Side-chain swaps in a nanobody against an AMP-binding enzyme domain

The target, an AMP-binding enzyme C-terminal domain-containing protein from a Desulfobacteraceae bacterium: MKITGRLKDVIVRDGAEIYPTELEEVLYKLPEISEVQVFGFPHPERGQEIAAWIKVKEGAKLSLERVAEFAGEEMDKEIEPRYFKFVSEFPMTRSGKVQKFKLAEMAQKEYLEG

The starting nanobody: QVQLQESGGGLVQAGGSLRLSCAASGNTSGNYDYGWYRQAPGKERELVASISSGGRTNYADSVKGRFTISRDNAKNTVYLQMNSLKPEDTAVYYCAAREGVYYLDGFRRPGKYDYWGQGTQVTVSS

The binder's CDR3 runs along target residues R82 to S88, pairing backbone to backbone with a strand and reaching helix residues L64, E65, A68 and Y111. Numbering is sequential along each chain, not by an antibody scheme. All structures and binding effects here are computed predictions, not measurements. Each step alters the template, the best design so far, beginning with the starting nanobody.

1. Should E99D/G100H/Y103R bind worse than the template? Yes, far worse, by prediction. In the template's CDR3, E99 hydrogen-bonds to target S88, G100 pairs with target F86, and Y103 rests against target Y83 and Y111. The variant has no reliable pose, so the loss cannot be traced to one swap.

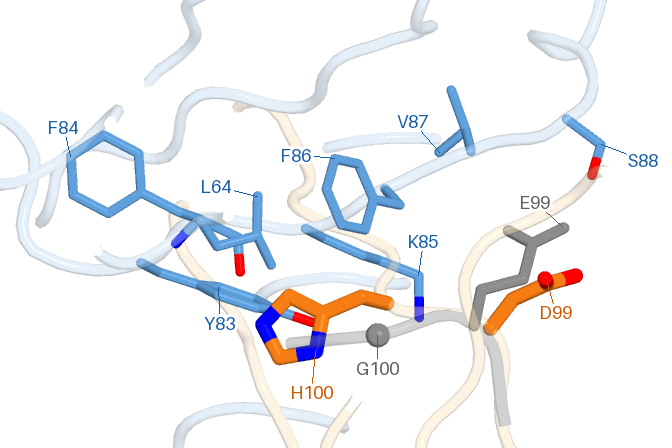
G100H and E99D overlaid on the template's pose near target F86 and S88, with old side chains gray, new ones orange and target residues blue. In every panel, a dashed line is a polar contact in that particular model; the text follows the consensus of the predictions, so the two can differ.

2. Does G100Y/L104Y make a weaker binder? Yes, a much weaker one is predicted, with no settled pose. Binder G100 and L104 form backbone hydrogen bonds with target F86 and R82, and bulky rings may obstruct that pairing.

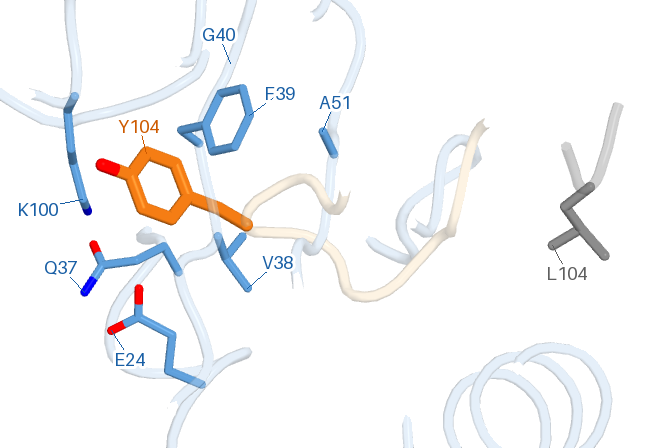
L104Y overlaid on the template's pose, with target E24, Q37 and F39.

3. What is the net effect of Y32F/Y103R? A large predicted loss, again without a dependable pose. Binder Y32, in CDR1, only grazes target S88. Y103R recurs from step 1 and may put positive charge too near target R82, though it is never tried alone.

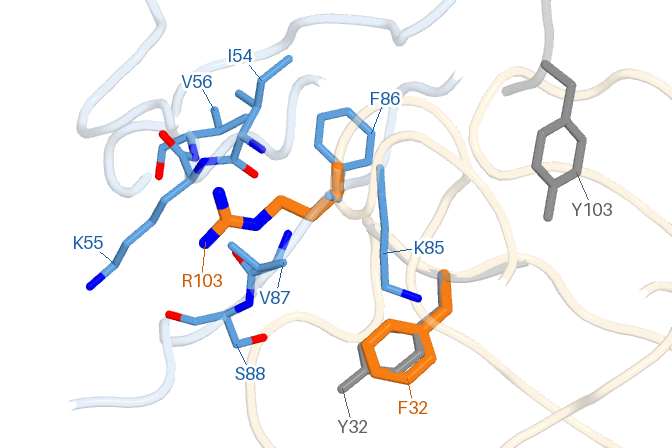
Y103R and Y32F overlaid on the template's pose, with target K85, F86 and S88.

4. Would N31S/G100L/L104W bind more weakly or more strongly? Far more weakly, the prediction says, and it finds no convincing pose. Binder N31, in CDR1, had touched target F86. As in step 2, positions 100 and 104 both grow, so crowding is plausible at either.

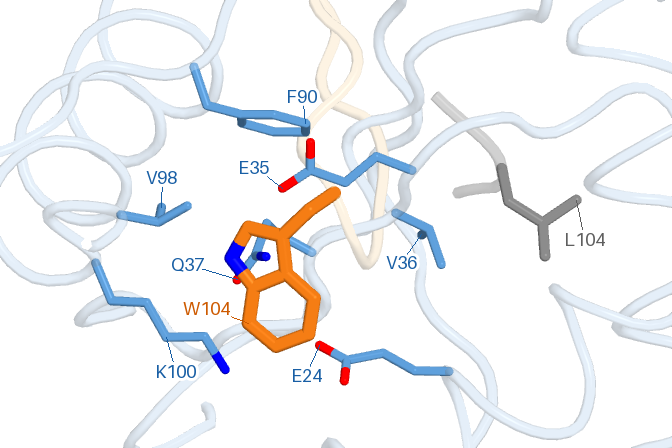
L104W overlaid on the template's pose, with target E24, Q37 and F90.

5. What does S29G/Y102F do to target engagement? Little change is predicted, and the template stays. Binder F102 keeps the tyrosine's contacts with target L64, E65, A68 and F84, suggesting that the ring matters more than the hydroxyl. Position 29 has no lasting contact either way.

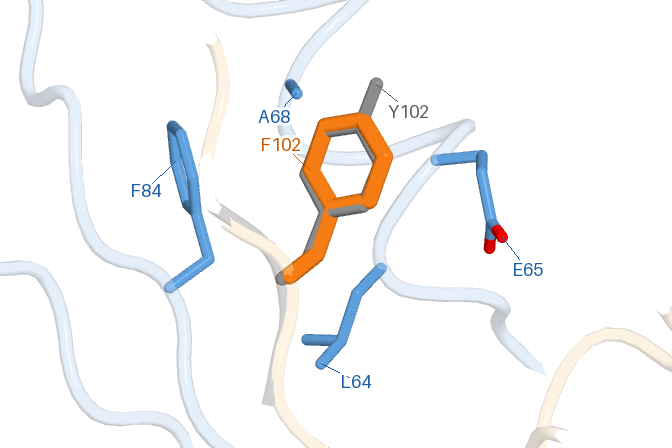
Y102F with target L64, E65, A68 and F84.

6. If the template acquires N31T/R109P, which way does binding move? Upward, by prediction, and both swaps carry forward. Binder T31 meets target F86 as asparagine did, while P109 gives up arginine's faint contact with target Y111. Proline may stiffen CDR3, but the contacts do not explain the gain.

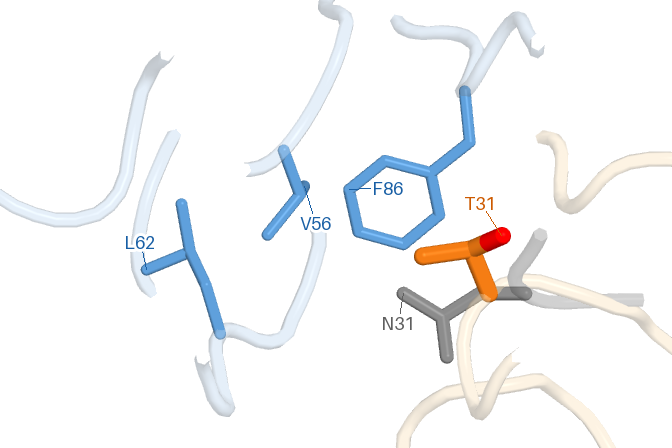
N31T with target V56, L62 and F86.

7. Should L104R/G111V bind worse than the template? No, it is expected to bind better, and becomes the template. Binder R104 keeps leucine's backbone pairing with target R82, adding a salt bridge to target E80 and a hydrogen bond to the target's A68 backbone. Binder V111 has no stable contact, so the long, positive arginine is the likelier contributor.

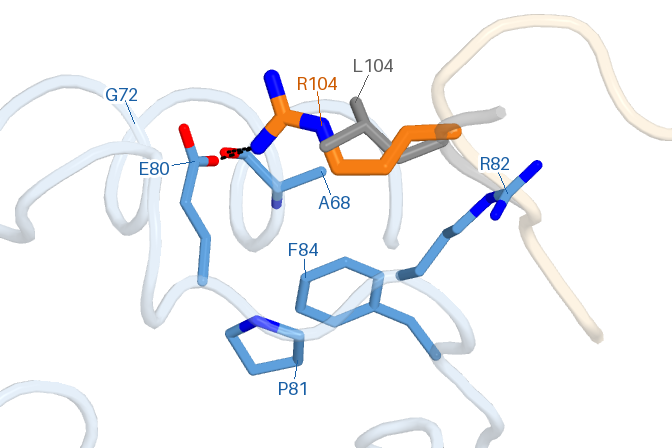
L104R with target A68, E80, R82 and F84.

8. Does T31H/F107I weaken the binder? Yes, computed binding is weaker, so neither swap stays. Binder H31 reaches target V56 as well as F86, I107 in CDR3 brushes target Y111, and binder P110 meets target G114. These added contacts leave the loss unexplained.

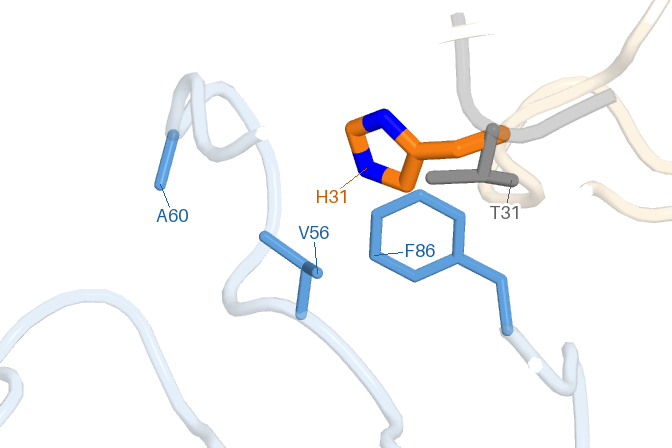
T31H with target V56, A60 and F86.

9. What is the net effect of S29F/S53T? A predicted gain, and both swaps are kept. In CDR2, S53 touched only target F86; T53 also meets target S63 and hydrogen-bonds to E65 and the L64 backbone. Binder S52 and G54 now bond to E65 too. With F29 making no regular contact, threonine's methyl may help by seating CDR2 against the helix.

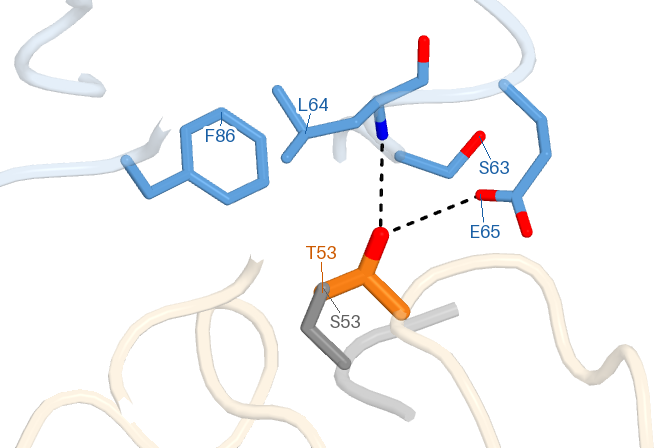
S53T with target S63, L64, E65 and F86.

10. Would F107R/P110G bind more weakly or more strongly? Neither; predicted binding is roughly equal, and the template stands. Binder F107 now lies against target Y111, and arginine keeps that contact while adding a hydrogen bond to its backbone. Position 110 skims target G114 either way. The extra bond brings no evident benefit.

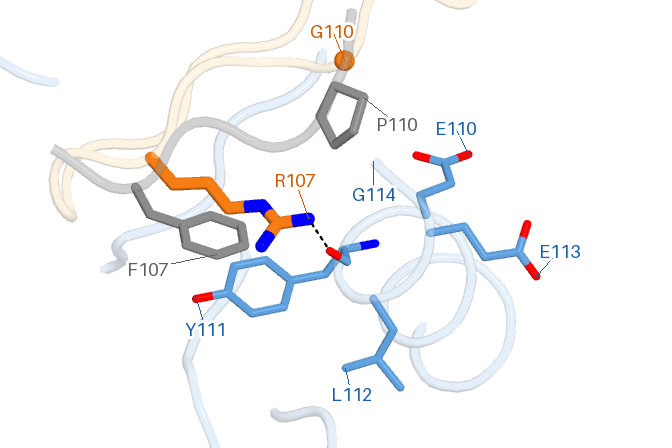
F107R and P110G with target E110, Y111 and G114.

11. What does G100A/Y103E do to engagement? It is predicted to stay about level, so neither swap is kept. Binder A100 preserves the pairing with target F86 and touches L64, suggesting room for a methyl. Binder E103 trades contact with target Y111 for a salt bridge to R82. Binder R98 pairs with target E110 but nears the like charge of K85, so gains and losses may cancel.

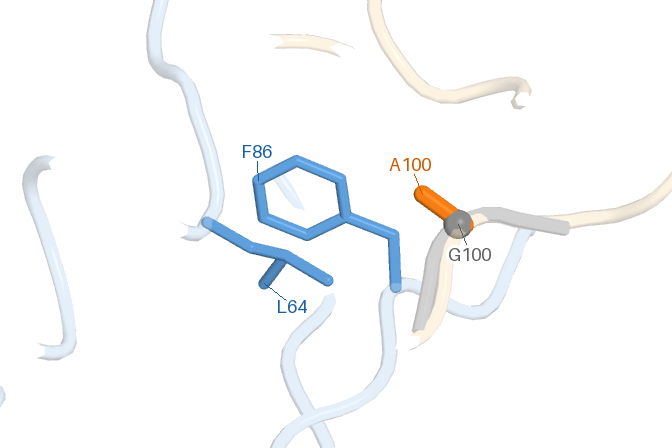
G100A with target L64 and F86.

12. If the template acquires T53S/Y103D, which way does binding move? It stays about flat in the prediction, leaving the template unchanged. Binder S53 loses the hydrogen bonds to target L64 and E65, while D103 forms a salt bridge with target R82. The changes may offset each other, or threonine may matter less than step 9 suggests.

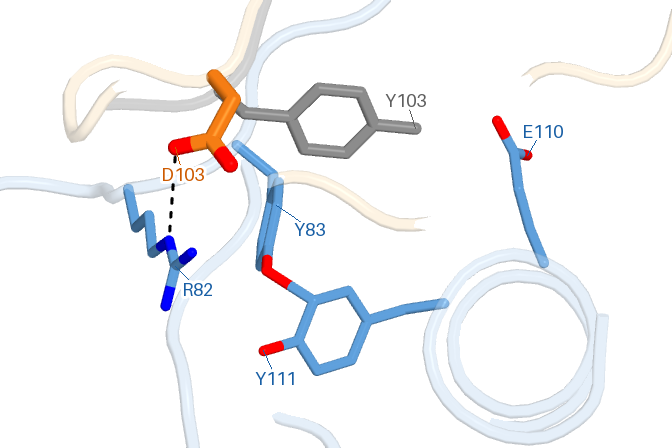
Y103D with target R82, Y83, E110 and Y111.

13. Should R104E/P110N bind worse than the template? Yes, predicted binding is far worse, and no trustworthy pose emerges. Binder R104 had paired with target E80, which a glutamate would be expected to repel. That seems a likelier cause than changing P110, which hardly reaches the target.

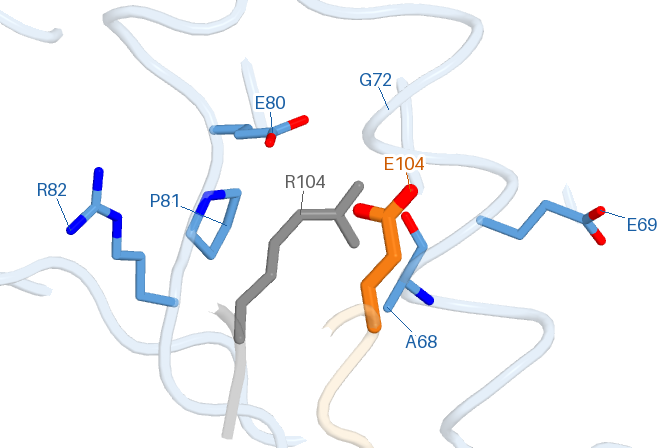
R104E overlaid on the template's pose, with target A68, E80 and R82.

14. Does E99W/D105Y make a weaker binder? Yes, much weaker as modelled. Binder W99 lies against target F86, V87 and S88 but lacks glutamate's hydrogen bonds to S88. Binder Y105 replaces a salt bridge to target R82 with a hydrogen bond to E80. Rings appear to be poor substitutes for one or both acids.

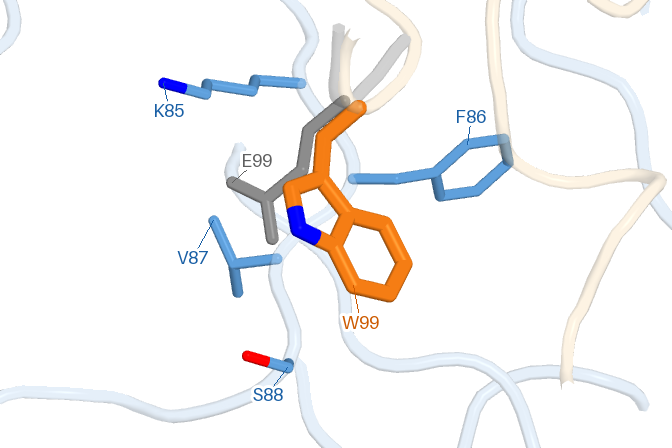
E99W with target K85, F86, V87 and S88.

15. What is the net effect of T28N/F107P? A computed gain, making this the template. Binder N28, in CDR1, just reaches target K57. Binder P107 gives up contact with target Y111, which binder P109 takes over, and binder Y32 bonds to target S88. The new proline may help by reshaping CDR3.

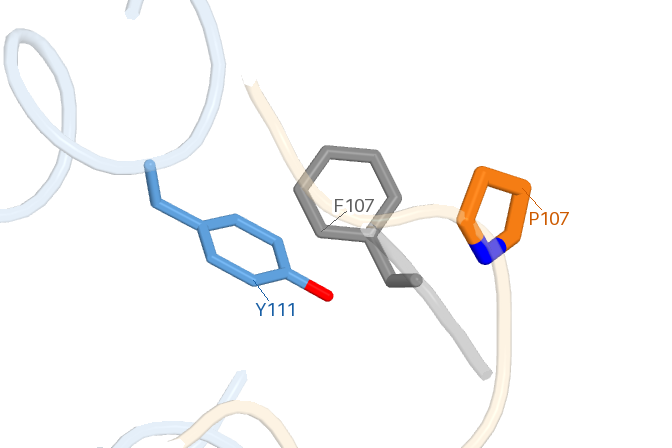
F107P with target Y111.

16. Would G54N/D105H/P110L bind more weakly or more strongly? Far more weakly, according to the prediction. Binder N54 still bonds to target E65, but binder S52 no longer does, and T53 leaves target S63. Binder H105 has only a glancing contact with target R82, like the aspartate, while L110 gains a backbone bond to target G114. Replacing glycine may unsettle CDR2, although any of the swaps could contribute.

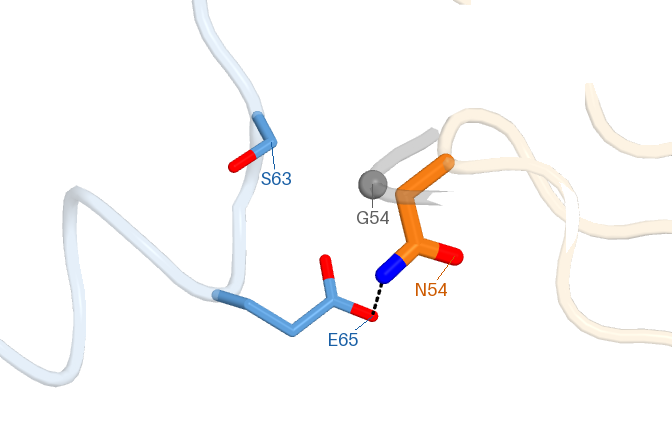
G54N with target S63 and E65.

17. What does T31W/R56N/Y102E do to engagement? Much weaker engagement is predicted, with no credible pose. Binder T31 had touched target V56 and F86, and R56 in CDR2 had grazed target E65. Y102E would exchange a ring for a negative charge beside target L64, F84 and the acidic E65, a likely mismatch, though tryptophan may also crowd position 31.

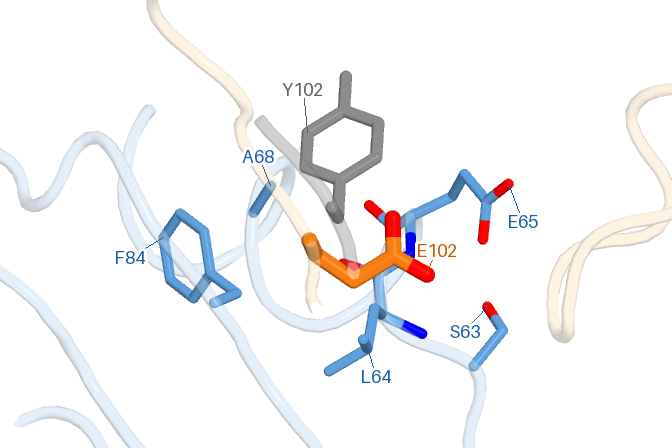
Y102E overlaid on the template's pose, with target L64, E65, A68 and F84.

18. If the template acquires G30S/Y103N/R108D, which way does binding move? Upward, as computed, and all three swaps stay. Binder S30 meets target K61, and binder N28 now bonds to the target's A60 backbone. Binder N103 leaves target Y111 but keeps Y83 and hydrogen-bonds to R82, while D108 has no persistent contact. The gain may be shared between CDR1 and CDR3.

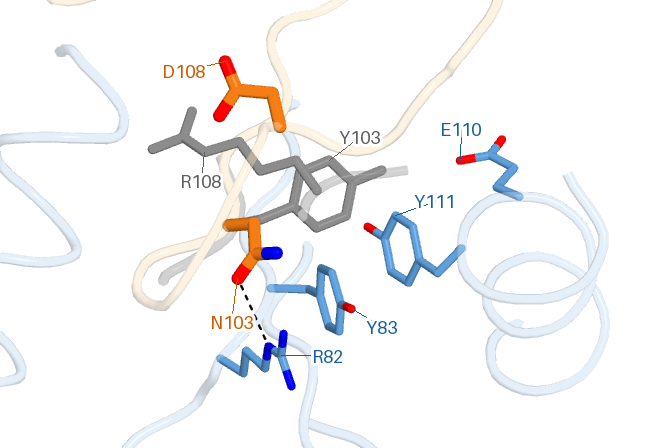
Y103N and R108D with target R82, Y83, E110 and Y111.

The best design comes from step 18, carries T28N/S29F/G30S/N31T/S53T/Y103N/L104R/F107P/R108D/R109P/G111V, and is predicted to bind far better than the start, with a confidently modelled interface.

Its sequence: QVQLQESGGGLVQAGGSLRLSCAASGNNFSTYDYGWYRQAPGKERELVASISTGGRTNYADSVKGRFTISRDNAKNTVYLQMNSLKPEDTAVYYCAAREGVYNRDGPDPPVKYDYWGQGTQVTVSS

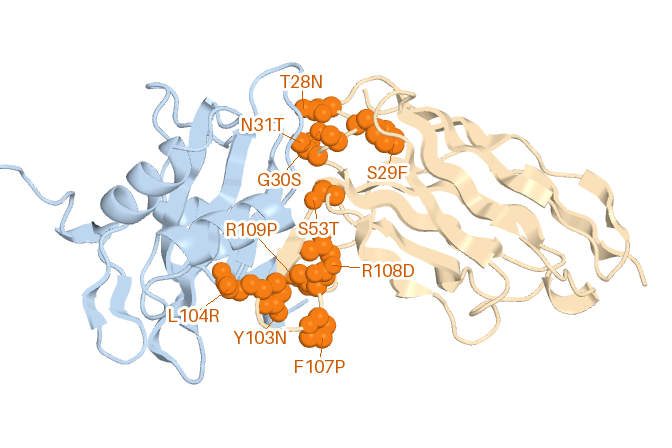
The final complex, with the target pale blue, the binder pale orange and side chains that differ from the start as orange spheres.

Because swaps come in groups, each position's role is an inference. The predictions favor a CDR3 that pairs with the backbone of target R82, F84 and F86. Along it, they favor glutamate at binder position 99 for target S88, glycine or alanine at 100, an aromatic ring at 102 for target L64 and F84, and arginine at 104 for target E80. Position 103 accepts tyrosine, asparagine or an acid beside target R82 and Y83. Prolines at 107 and 109 accompany predicted gains, as do threonine at 31 near target F86 and a compact S52, T53 and G54 bonding to target E65.

The predictions argue against large side chains at binder positions 31 and 100, rings at 99, 104 or 105, arginine at 103, acids at 102 or 104, and asparagine at 54. Added contacts alone are no guarantee of better predicted binding.